Side-chain preferences of a minibinder against MscS

The target is the mechanosensitive ion channel protein MscS from Micrococcaceae.

Target sequence, possibly a single domain: MAFDDDKQLRELRRVLPLAHLTVGELWLKYFAIGGSAGQFEVEAYLFAAHTLPVLERDLVAQALNEHFMDLGVDVRIPYSAAVDPGGETGSGELGG

Starting minibinder: SNLTLEEFKEILRRLAEILIEAAEEEGEFDDSLNNLIANIEKIDKMDDKEVDEEFEKALEIVKKYLGEEKYEELKKVYEEAKKAR

Co-folded model of the target and the binder:
Amino acid sequence: MAFDDDKQLRELRRVLPLAHLTVGELWLKYFAIGGSAGQFEVEAYLFAAHTLPVLERDLVAQALNEHFMDLGVDVRIPYSAAVDPGGETGSGELGG
Amino acid sequence: SNLTLEEFKEILRRLAEILIEAAEEEGEFDDSLNNLIANIEKIDKMDDKEVDEEFEKALEIVKKYLGEEKYEELKKVYEEAKKAR
Repeated sequence: MAFDDDKQLRELRRVLPLAHLTVGELWLKYFAIGGSAGQFEVEAYLFAAHTLPVLERDLVAQALNEHFMDLGVDVRIPYSAAVDPGGETGSGELGG
Repeated sequence: SNLTLEEFKEILRRLAEILIEAAEEEGEFDDSLNNLIANIEKIDKMDDKEVDEEFEKALEIVKKYLGEEKYEELKKVYEEAKKAR
């Protein structure tokens, strides 16, 4: 299991109650910004039963971060690139 | 629901954008989608009931462009979000 995946999810789960969203409401926000995973897959990720591709995990984090900004709550879930600055997440030019 | 009326409006607006993208890929805009697009221009003035009615229309359009499974998934989630109020 990837340790970077665990850290992002752990922070997400820690702050999720502050959002006052059901999992379905979070999924709606994620879907609206271009999320490709189904509700079941996102639910399984949130319960640590399954993982998502990096881009999809970052979209879940983005949906929550945008919601926290709208609420005026000073909370920010890190994106996968912030956990590993040497990572290639979000690179525009890919050799791999 | 912890989603406000303004948040439901934003989600509806973004759902319409997704449907427009799907219709562009298919090369066809039907009358129901064109009506949704026109109604969205007045979304800022809609009340809760009007937003609910437009959301239900948008869900029916989802069946055509995104498929029956996506429709059922969105309908279930939307109805649960309304009940959480």

All structures and binding effects described here are predicted by computation, and none has been measured in a laboratory.

1. E73K, in helix 4 of the binder, is computed to be unfavorable, and the starting design remains the running best. The glutamate lies against target G38 and hydrogen-bonds to the backbone of target Q39. The mutant cannot be placed reliably, so it is only an inference that this site suits an acid better than a base.

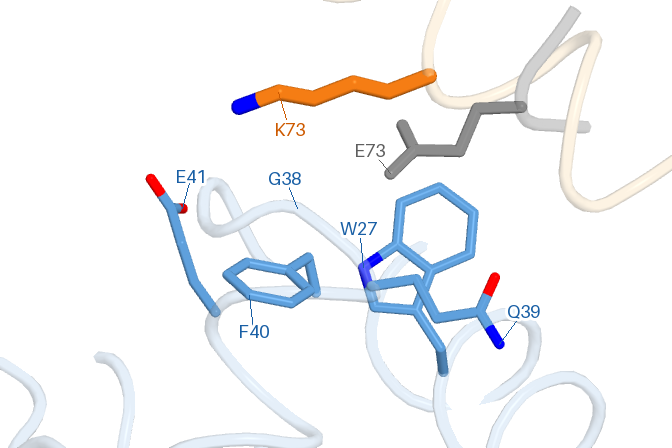
E73K is shown with the old side chain in gray, the new one in orange, and target W27, G38, Q39, F40 and E41 in blue. Each close-up shows one of several predicted models, with close polar atoms joined by dashes; the description keeps to bonds found in a majority of the models.

2. A84R, at the end of helix 4, is computed to be favorable and is carried forward. Alanine only grazes target E25, whereas arginine forms a salt bridge with it, rests against target T22 and E25, and hydrogen-bonds to the backbone of target H20. Length and positive charge probably both contribute.

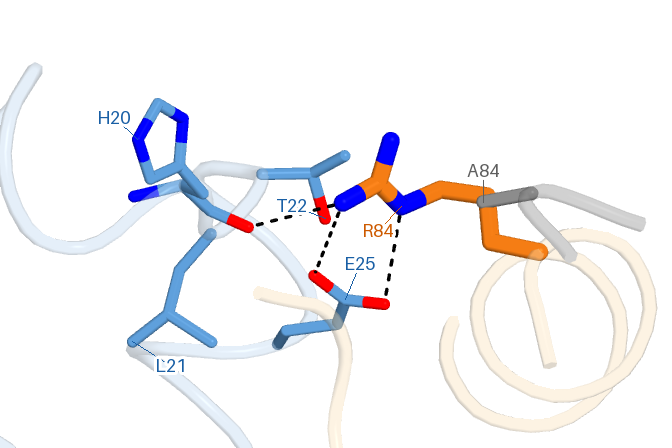
A84R is shown with target H20, L21, T22 and E25.

3. Against this new running best, E73L is computed to be unfavorable and is dropped. Leucine still meets target W27 and Q39 but loses the G38 contact and the hydrogen bond to the Q39 backbone, which a hydrocarbon side chain cannot form. Binder V77 also parts from target Q39.

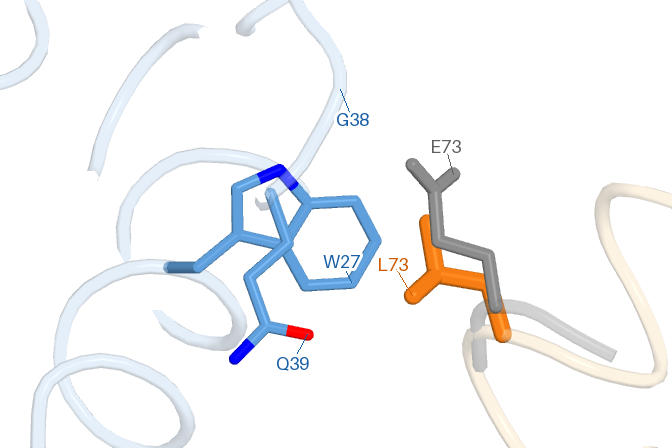
E73L appears beside target W27, G38 and Q39.

4. In helix 1, E10K is computed to be strongly favorable and joins A84R in the running best. The glutamate has no consistent partner, but lysine lies against target A32 and forms a salt bridge with target E66. Reversing the charge beside this acid is the likely source of the gain.

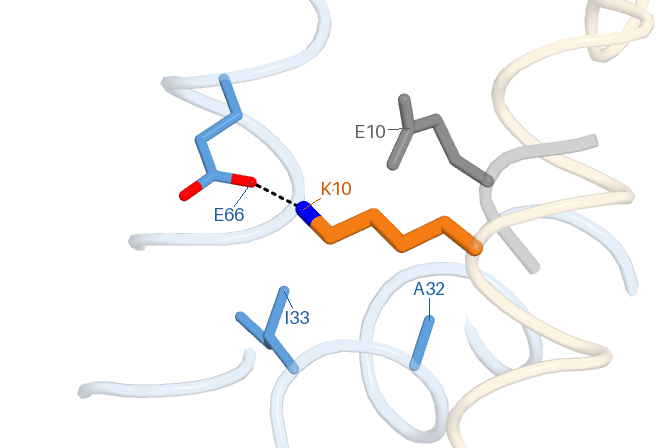
E10K is drawn with target A32, I33 and E66.

5. One turn further along, R14K is computed to be strongly unfavorable and is not kept. Arginine covers target F31 and A32, while lysine reaches only A32. Binder I11 loses target F31, K10 loses target A32, and S1 loses its hydrogen bond to target H67, although A81 gains target E25. Since charge is conserved, arginine's reach and flat guanidinium group probably matter.

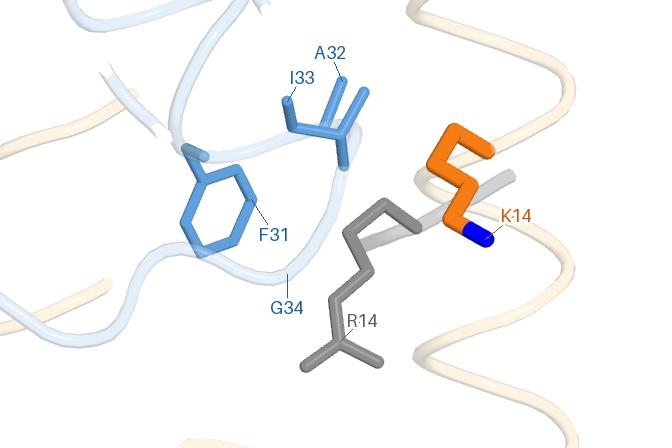
R14K is shown alongside target F31, A32, I33 and G34.

6. R84K is computed to be strongly unfavorable, so arginine stays. Lysine only brushes target T22 and E25, without the salt bridge or the bond to the target H20 backbone. Binder S1 also loses hydrogen bonds to target A19 and H67, and K10 leaves target A32. Positive charge alone appears insufficient here.

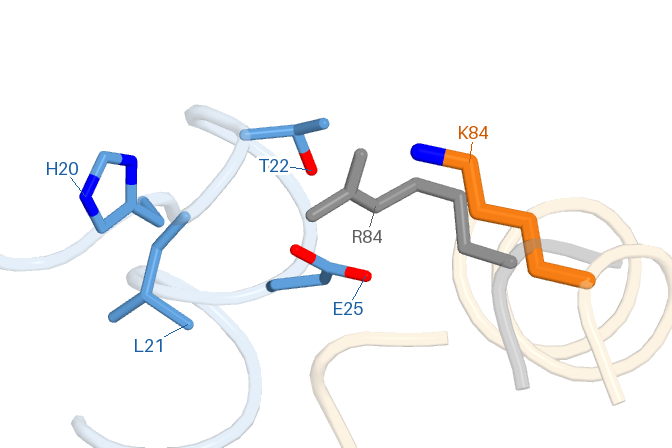
R84K appears with target H20, L21, T22 and E25.

7. The R84H mutant is likewise computed to be strongly unfavorable and is set aside. Histidine hydrogen-bonds to target E25 but reproduces none of arginine's other interactions, presumably because it is shorter and mostly uncharged. Hydrogen bonds from binder S1 to target A19, H20 and H67 also disappear.

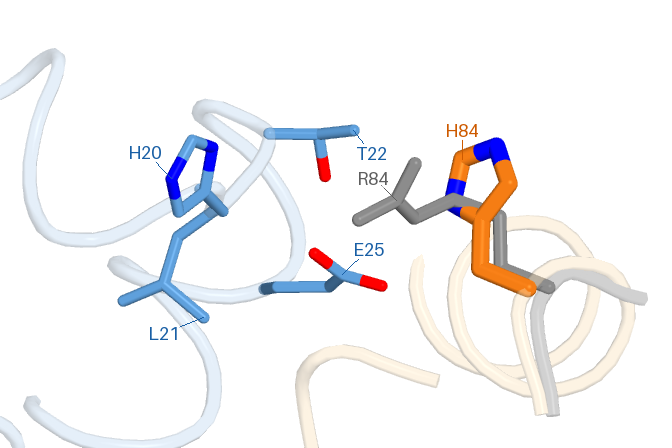
R84H is drawn beside target H20, L21, T22 and E25.

8. E7Y, early in helix 1, is computed to be strongly unfavorable and is discarded. Tyrosine stays against target K29 but cannot keep the glutamate's salt bridge with it, and binder S1 loses its bonds to target A19, H20 and H67. The bridge seems to outweigh any repulsion between E7 and nearby target D70.

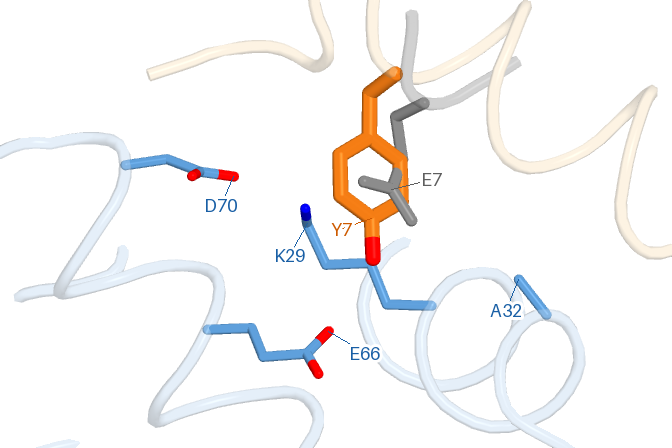
E7Y is shown with target K29, A32, E66 and D70.

9. At the same position, E7I is computed to be strongly unfavorable, leaving glutamate in place. Isoleucine also touches target K29 without an ion pair, and the same S1 bonds are lost. New contacts from binder R14 to target F31, G34 and G35 do not compensate. Both mutants point to a need for negative charge.

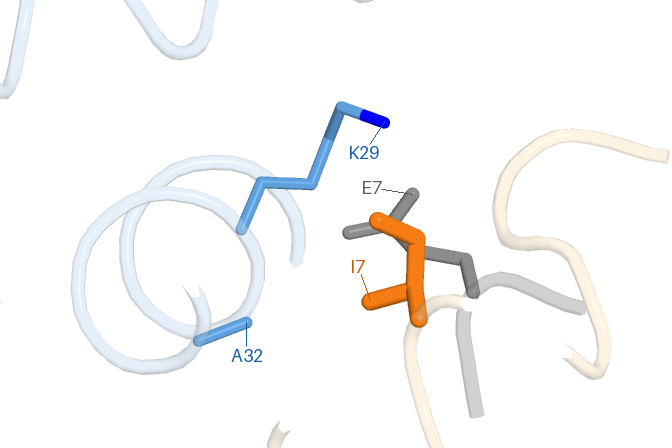
E7I appears next to target K29 and A32.

10. I18V, later in helix 1, is computed to be favorable and enters the running best. Both side chains lie against target F31. Meanwhile, binder S1 loses its backbone bond to target H20, and E73 loses both its contact with target W27 and its bond to the target Q39 backbone. These changes do not explain the gain.

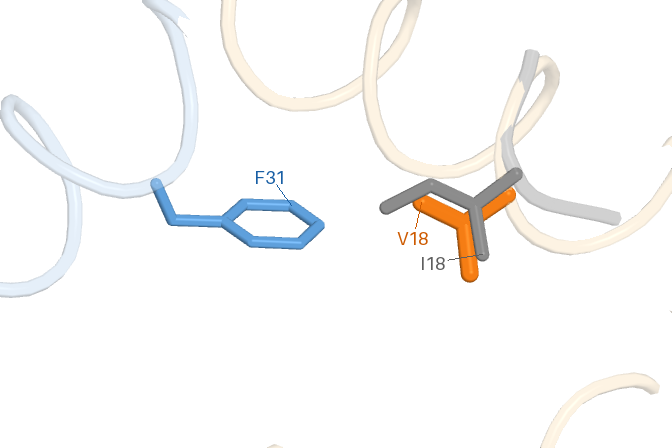
I18V is drawn with target F31.

11. Shortening this side chain again, with V18A, is computed to be unfavorable, and valine is retained. Alanine scarcely reaches target F31, and binder V77 loses target W27. The position seems to need enough nonpolar bulk to meet the F31 ring.

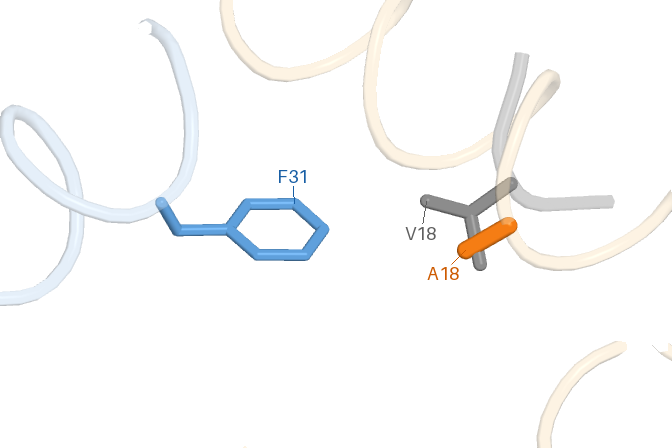
V18A is shown beside target F31.

12. E28D, in a binder loop, is computed to be roughly neutral, and the running best is unchanged. Neither acid engages the target consistently, which fits the lack of effect.

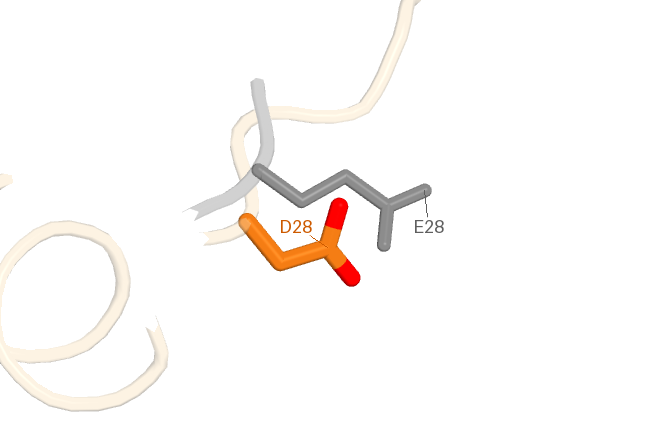
E28D is shown with no target residue near enough to draw.

13. The substitution K10M is computed to be unfavorable and is not adopted. Methionine is long and flexible but uncharged, so the salt bridge to target E66 is lost. It only skims target A32 and I33, and binder E7 no longer fits closely against target K29.

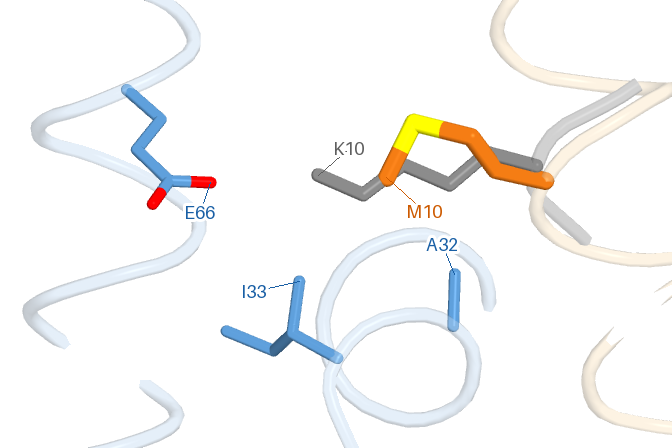
K10M appears with target A32, I33 and E66.

14. I11F, in helix 1, is computed to be unfavorable, so isoleucine remains. Phenylalanine keeps the contacts with target L28 and F31 and adds W27, while binder E73 regains its bond to the target Q39 backbone. However, binder E7 loses its packing against target K29, suggesting that the larger ring disturbs the neighboring fit.

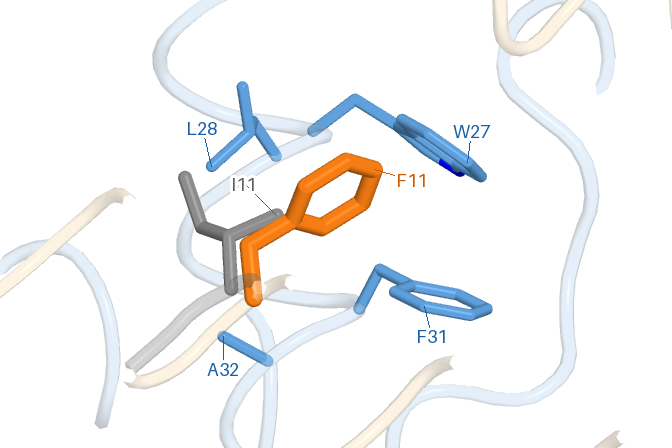
I11F is drawn among target W27, L28, F31 and A32.

15. In helix 4, V77S is computed to be about neutral and is not carried forward. Like valine, serine sits against target G24, W27 and L28, but it meets target Q39 through a hydrogen bond. Binder E73 also gains contacts with target W27, G38 and the Q39 backbone. These additions may offset the smaller nonpolar surface.

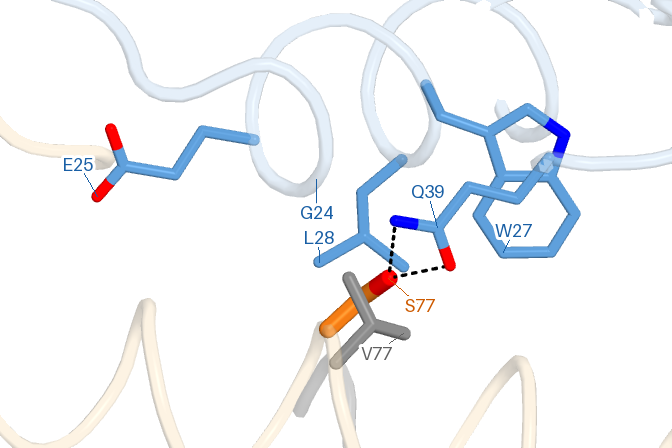
V77S is shown with target G24, E25, W27, L28 and Q39.

16. L15S, in helix 1, is computed to be strongly unfavorable and is rejected. Leucine rests on target F31, a nonpolar contact that a small polar serine would probably not sustain. This remains an inference, because the mutant's position on the target is uncertain.

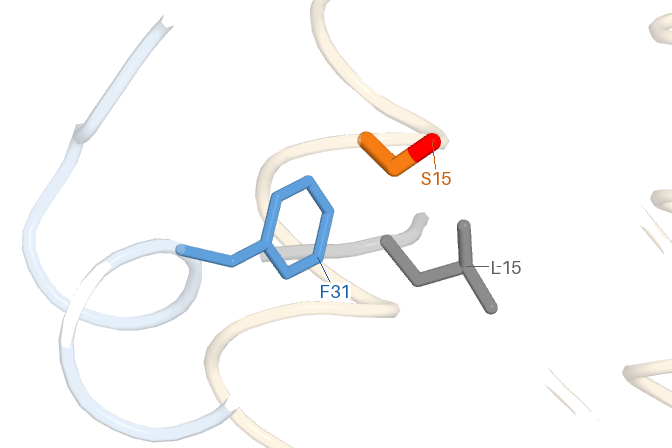
L15S, laid onto the earlier design's pose, appears beside target F31.

17. The V77W mutant is computed to be strongly unfavorable, and valine stays. Tryptophan still touches target G24, W27 and L28 and adds a hydrogen bond to the G24 backbone, but loses target Q39. The binder shifts, and its K10 salt bridge to target E66 breaks. A site that accepts valine or serine appears too tight for an indole ring.

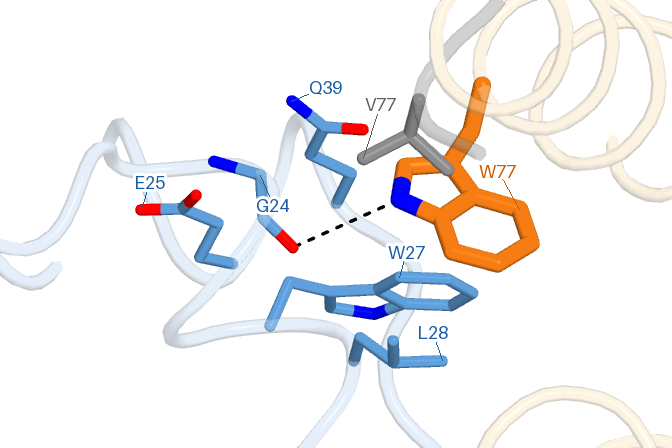
V77W is drawn with target G24, E25, W27, L28 and Q39.

18. K10Y is computed to be strongly unfavorable and is left out. Tyrosine hardly reaches target A32 and forms no salt bridge with target E66, although binder R14 gains a hydrogen bond to the target F31 backbone. As with methionine, lost charge is the likely cost, and the rigid ring may add to it.

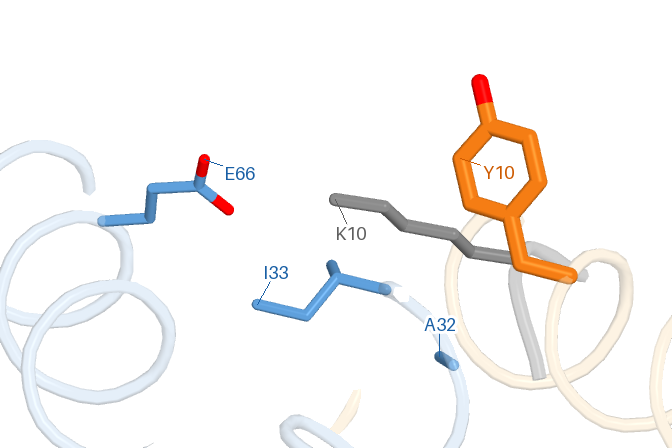
K10Y is shown near target A32, I33 and E66.

The best design of the series carries E10K, I18V and A84R. It is computed to be strongly favorable relative to the start, and its interface is predicted with confidence.

Final sequence: SNLTLEEFKKILRRLAEVLIEAAEEEGEFDDSLNNLIANIEKIDKMDDKEVDEEFEKALEIVKKYLGEEKYEELKKVYEEAKKRR

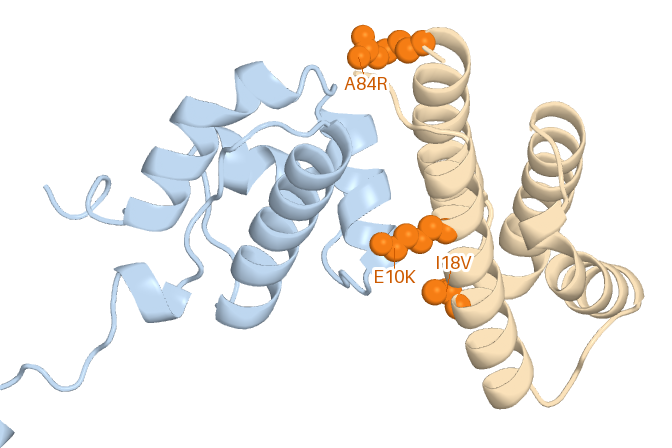
The whole final complex is shown with the target in pale blue, the binder in pale orange, and side chains that differ from the start as orange spheres.

The predictions favor a binder that covers target W27, L28 and F31 with moderately sized nonpolar side chains, here I11, L15 and V18 from helix 1 and L74 and V77 from helix 4. Valine is the best residue tried at binder position 18, and position 77 also tolerates serine. Aromatic bulk at 11 or 77 is best avoided, as are serine at 15 and alanine at 18.

Around this patch, the predictions favor complementary charges: binder E7 against target K29, binder K10 against target E66, and binder R84 against target E25. Glutamate is preferred to lysine or leucine at binder position 73, beside target Q39. Uncharged replacements at 7 and 10 weaken predicted binding, and at 14 and 84 the preference is for arginine itself, since even lysine is computed to be strongly unfavorable.